Designing a minibinder against the putative acetyltransferase YafP

How can a small protein grip a surface that mixes acidic and basic side chains with small polar groups and exposed hydrocarbon? Charged and polar groups give up water when they are covered, so they need suitable partners, while nonpolar patches need a close fit. This is the problem posed by a site on the putative N-acetyltransferase YafP from Planctomycetales. All structures and binding effects described here are computed, and none is measured.

The target sequence, possibly one domain of the protein, is: MPDVVPHIRRAQPQECTTISALGIRSKSHWNYSSQMMATFRSELTLLAEDIQKRRVYVVTIDNTIVGYYSLREIDSKAIELEHLFVDPDYLKRGYGSQMFHHAMEVIKSKGFSRLVIQSDPNASGFYEKLGIPLVKKISSSIPGRSIPCFEKILQTD

The starting binder, a helical protein of 65 residues, is: SAEEERLARDVTEAWALLDRGDLAAARRLTRRVRRDSRKLPGSREFKRYMERAVRVLLVQIEQAQ

Its first and third helices face the target. Each mutant is compared with the parent sequence, meaning the best design so far, and every change is made in the binder.

Is Arg55Gln predicted to be deleterious to binding? Yes, it is. Arg55, in the third helix, forms salt bridges with the target's Glu49 and Asp50. Glutamine hydrogen-bonds to Glu49 and rests against the target's Leu47, but a neutral amide is probably a poor substitute for a positive charge beside these acids. The parent sequence stays.

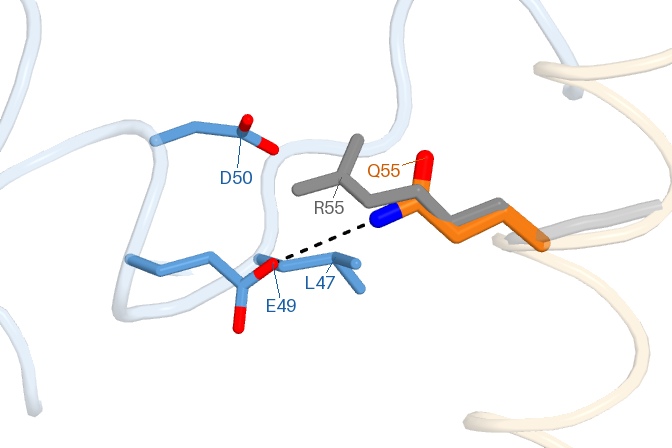
Arg55Gln near the target's Leu47, Glu49 and Asp50, with the old side chain gray, the new one orange and target residues blue. Each close-up shows one of several predicted models, with close polar atoms joined by dashes; the description keeps to bonds found in a majority of the models.

What verdict describes the predicted binding consequence of Arg52Glu/Arg55Ser? Decline, and a steep one. In the parent sequence, Arg52 hydrogen-bonds to the target's backbone at Ser42 and Thr45 and pairs with its Asp50, despite the like charge of target Arg54 nearby. The mutant cannot be placed reliably on the target. Removing both arginines and adding an acid probably makes this acidic patch repulsive.

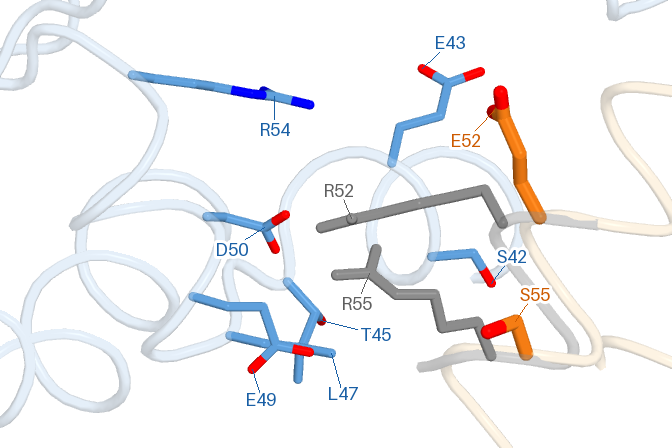
Arg52Glu/Arg55Ser with the target's Ser42, Glu43, Thr45, Leu47, Glu49, Asp50 and Arg54.

Does Thr30Val make the modelled binder stickier? No, about equally sticky. Position 30 lies in the second helix, where neither side chain keeps in contact with the target. The change is set aside.

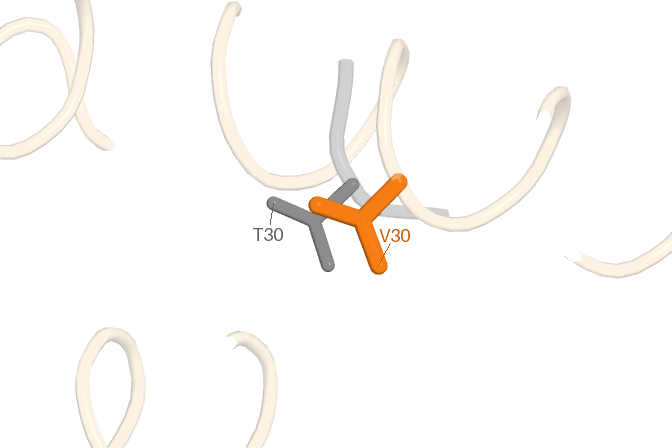
Thr30Val, with no target residue near enough to draw.

Is Arg9Met/Ala53Trp predicted to be the better binder? No, it is comparable. Position 9, in the first helix, only grazes the target's Gln35 either way. In the third helix, Ala53 hardly reaches the target's Ser42, whereas tryptophan lies against Thr39, Ser42, Glu43 and Ser141. Meanwhile the binder's Tyr49 loses its contact with Thr39, so the new packing may simply replace the old. Neither change is kept.

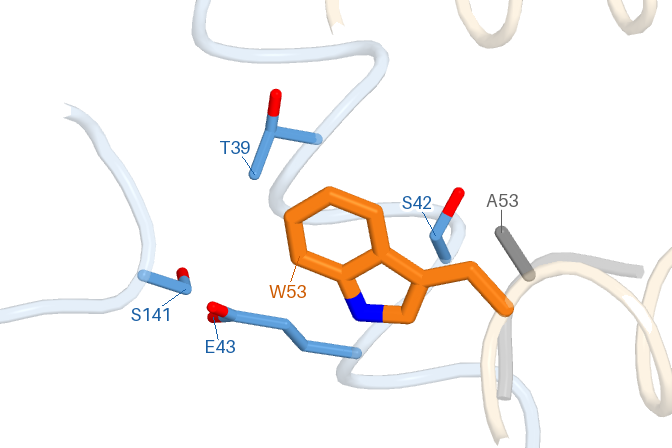
Ala53Trp with the target's Thr39, Ser42, Glu43 and Ser141.

If the binder carried Tyr49Gly, would its predicted binding get stronger? Yes, it would. The third-helix tyrosine rests on the target's Thr39, while glycine merely brushes Ser141. Elsewhere, though, binder Trp15 gains packing on target Ala38, and binder Phe46 on target Pro143. Removing the ring may let the helices settle more snugly, outweighing glycine's usual cost to a helix. This mutant becomes the parent sequence.

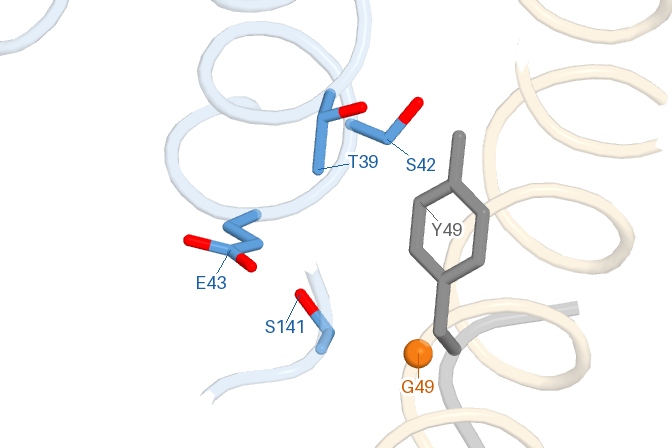
Tyr49Gly with the target's Thr39, Ser42, Glu43 and Ser141.

What is the predicted effect of Val11Asn/Ala53Tyr/Gln60Trp? Negative, strongly so. Position 11 loses its faint touch on the target's Ser42, and Tyr53 packs there. Gln60 only skims the target's Thr45 and Leu47, but Trp60 spreads over Thr17, Ser20, Ala21, Ile24 and Thr45, hydrogen-bonding to the last. The binder shifts, losing the packing of its Thr12 on Ala38 and its Phe46 on Pro143, along with the hydrogen bond from its Trp15 to Ser42. The new contacts appear not to repay those losses.

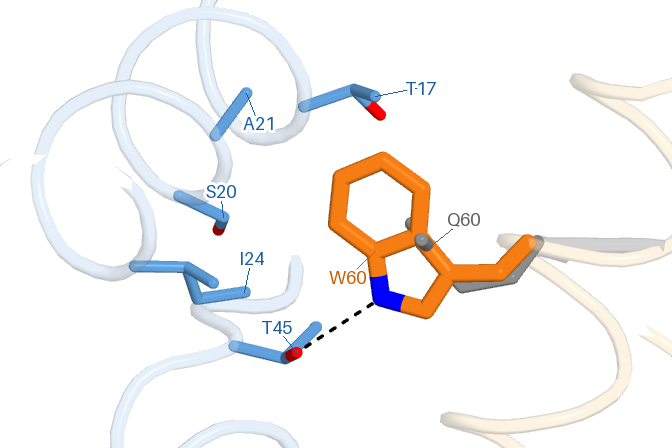
Gln60Trp with the target's Thr17, Ser20, Ala21, Ile24 and Thr45, the old binder overlaid on the new pose.

Is Ala8Ser/Thr30Val/Pro41Arg expected to be deleterious to binding? No, it is predicted to be advantageous. Position 8, in the first helix, lightly touches the target's Gln35 before and after, while position 30 and loop position 41 have no lasting contact. The contacts do not explain the gain. Thr30Val was neutral alone earlier, but no single change can be credited. All three enter the parent sequence.

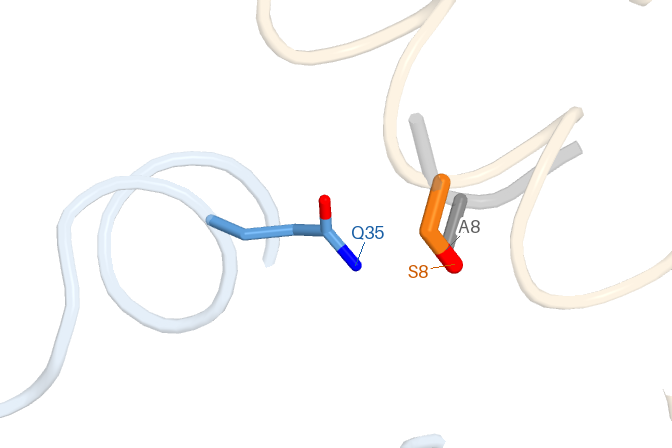
Ala8Ser beside the target's Gln35.

What does Val56Ile do to predicted binding? Weakens. Val56, in the third helix, sits on the target's Thr45. Isoleucine keeps that contact and also reaches Leu47, so its extra carbon may crowd a spot that valine already fits. Valine stays.

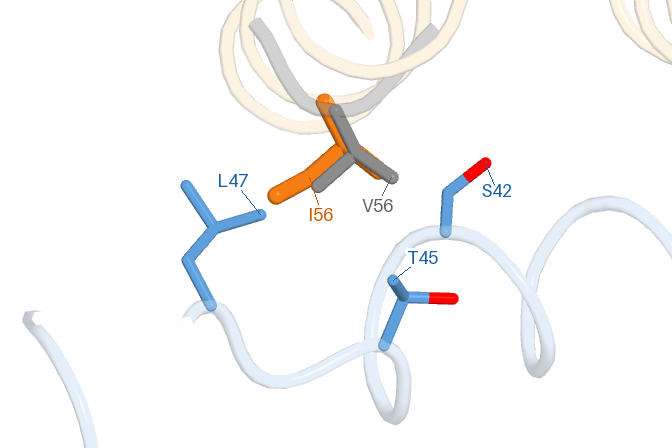
Val56Ile with the target's Ser42, Thr45 and Leu47.

Does Glu4Gln/Ser8Ala/Thr12Pro make the binder stickier in the model? No, less sticky. Along the first helix, position 4 lets go of the target's Pro143 and position 8 of Gln35, although Pro12 still meets Ala38 as threonine did. Binder Trp15 trades Ala38 for Thr45 and binder Val56 gains Leu47, while binder Glu45 and Phe46 lose Ser139 and Pro143, respectively. Proline lacks the backbone NH that a helix needs and may distort this one, but it is not tested alone.

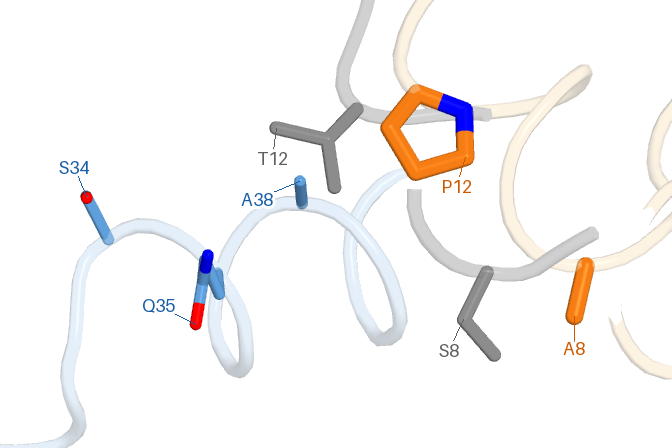
Thr12Pro and Ser8Ala with the target's Ser34, Gln35 and Ala38.

Is Arg31Glu predicted to bind better? No, about as well. This second-helix position has no steady contact with either charge, which probably explains the tolerance. The binder's Glu45 loses its packing on target Ser139 at no evident cost. The parent sequence is unchanged.

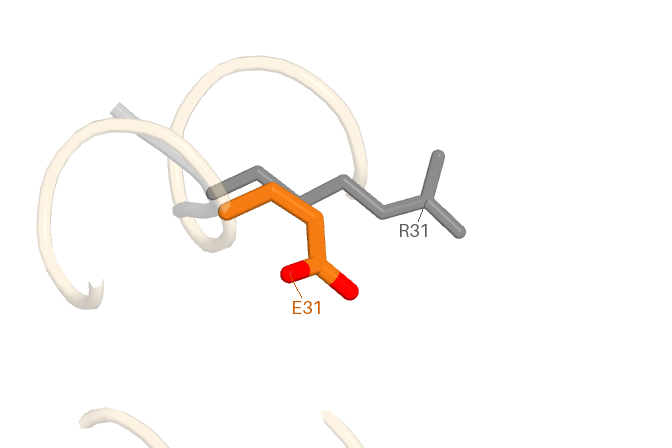
Arg31Glu, with no target residue close enough to show.

If the binder carried Arg9Thr/Asp19Gln, would its computed binding strengthen? No, it would weaken greatly. Position 9 still just brushes the target's Gln35. Asp19, in the first helix, forms a salt bridge with the target's Arg41, which neutral glutamine scarcely reaches. The lost charge pair is the likelier cause, though the changes come together.

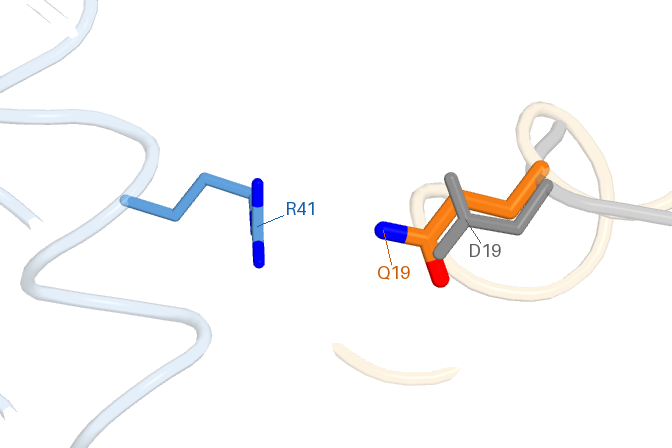
Asp19Gln beside the target's Arg41.

What effect is Val11Ile/Leu40Tyr predicted to have on binding? Positive. Isoleucine, like valine, makes only glancing contact with the target's Ser42, and loop position 40 has no steady partner on the target. The contacts offer no explanation, though the binder's own packing might benefit. Both changes join the parent sequence.

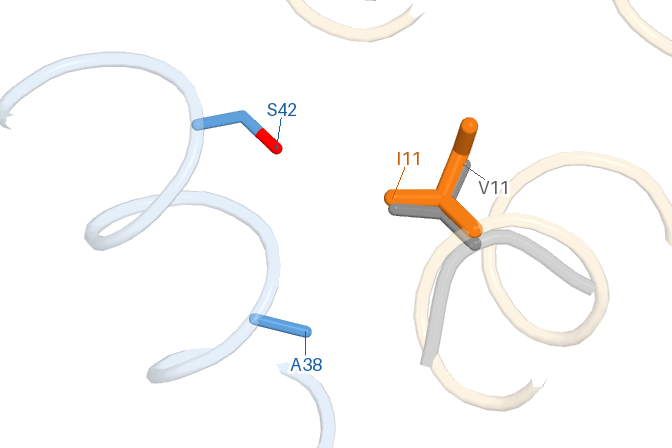
Val11Ile with the target's Ala38 and Ser42.

Is Asp19Trp/Glu45Trp/Arg55Thr deleterious to predicted binding? Yes, severely. Trp19 lies against the target's Arg41 but cannot form a salt bridge. In the third helix, Glu45 packs on the target's Ser139 and Ser140, while tryptophan keeps only Ser139. Thr55 no longer reaches the target's Glu49 and Asp50. Losing charge pairs on both helices probably costs more than the aromatic rings return.

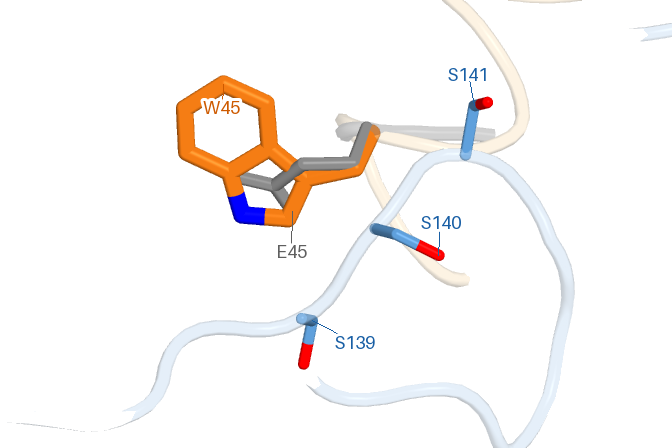
Glu45Trp with the target's Ser139, Ser140 and Ser141.

Which verdict sums up the predicted consequence of Arg55Trp? Decline. Tryptophan packs on the target's Leu47 but gives up the salt bridges to Glu49 and Asp50. As with glutamine, contact with the leucine seems not to make up for the missing charge. Arginine stays.

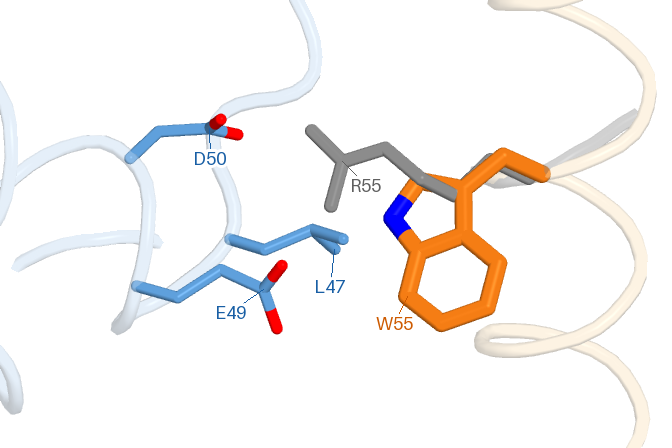
Arg55Trp with the target's Leu47, Glu49 and Asp50.

Does Asp19Glu/Arg52Ala/Arg55Lys make the predicted binder stickier? No, far less sticky, and no dependable binding pose emerges. Positions 19 and 55 keep their charges but change shape, while alanine can supply neither Arg52's hydrogen bonds to the target backbone nor its pairing with Asp50. That loss is a plausible cause, but this mutant cannot show whether glutamate or lysine alone would be tolerated.

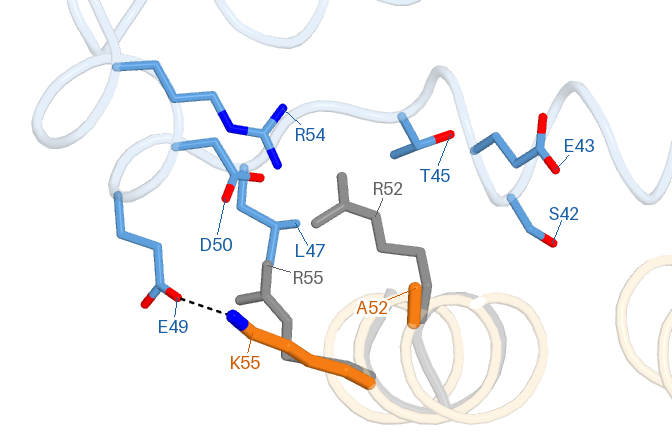
Arg52Ala and Arg55Lys with the target's Ser42, Glu43, Thr45, Leu47, Glu49, Asp50 and Arg54.

Is Glu45Val/Val56Thr predicted to be the better binder? No, it is predicted worse. Val45 packs on the target's Ser140 and Ser141 instead of Ser139 and Ser140, and Thr56 still sits on the target's Thr45. The unchanged binder Arg52, however, loses its backbone hydrogen bonds and its salt bridge to Asp50. The changes may disturb the seating of the third helix enough to dislodge it.

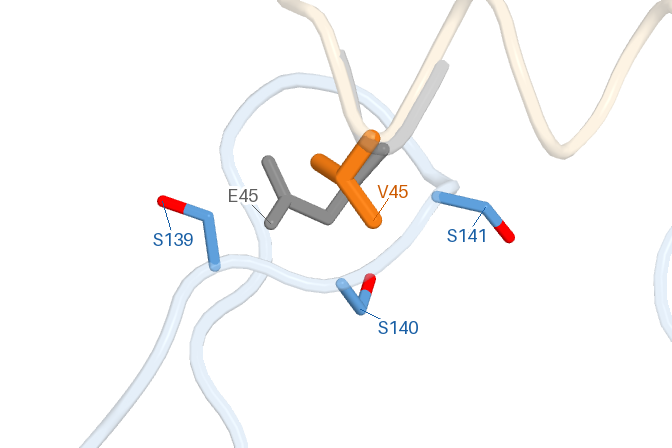
Glu45Val with the target's Ser139, Ser140 and Ser141.

The best design overall carries Ala8Ser/Val11Ile/Thr30Val/Leu40Tyr/Pro41Arg/Tyr49Gly. It is predicted to bind far better than the start, with a confidently modelled interface.

Its sequence is: SAEEERLSRDITEAWALLDRGDLAAARRLVRRVRRDSRKYRGSREFKRGMERAVRVLLVQIEQAQ

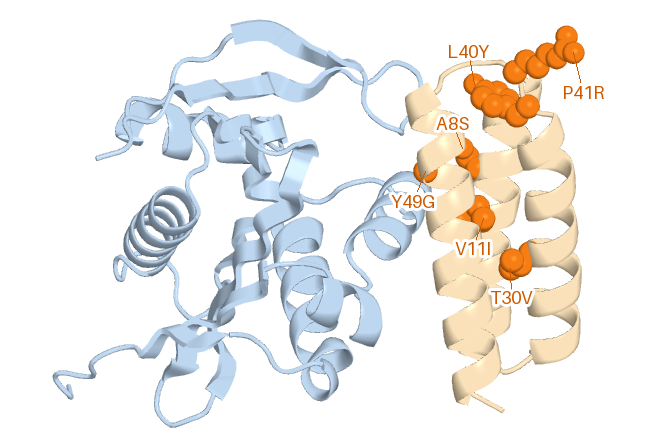
The final complex, with the target pale blue, the binder pale orange and side chains that differ from the start as orange spheres.

What, then, does this target want? The predictions favor matched charges: binder Arg52 and Arg55 at the target's Glu49 and Asp50, with Arg52 also bonding to the backbone, and binder Asp19 at the target's Arg41. The evidence is most direct for Arg55, since the other two are changed only in combination.

Around these, the predictions favor a close fit. The binder's Thr12 and Trp15 cover the target's Ala38, and Trp15 also meets Arg41 and hydrogen-bonds to Ser42. Binder Val56 and Gln60 rest on target Thr45, Val59 on Leu47, Glu4 and Phe46 on Pro143, Ser8 on Gln35, and Glu45 on Ser139 and Ser140. Glycine is preferred to tyrosine at binder position 49, and valine to isoleucine at 56. They disfavor trading salt bridges for packing and, less certainly, proline within the first helix or added bulk that shifts the pose. At this site, touching more of the target does not by itself improve predicted binding.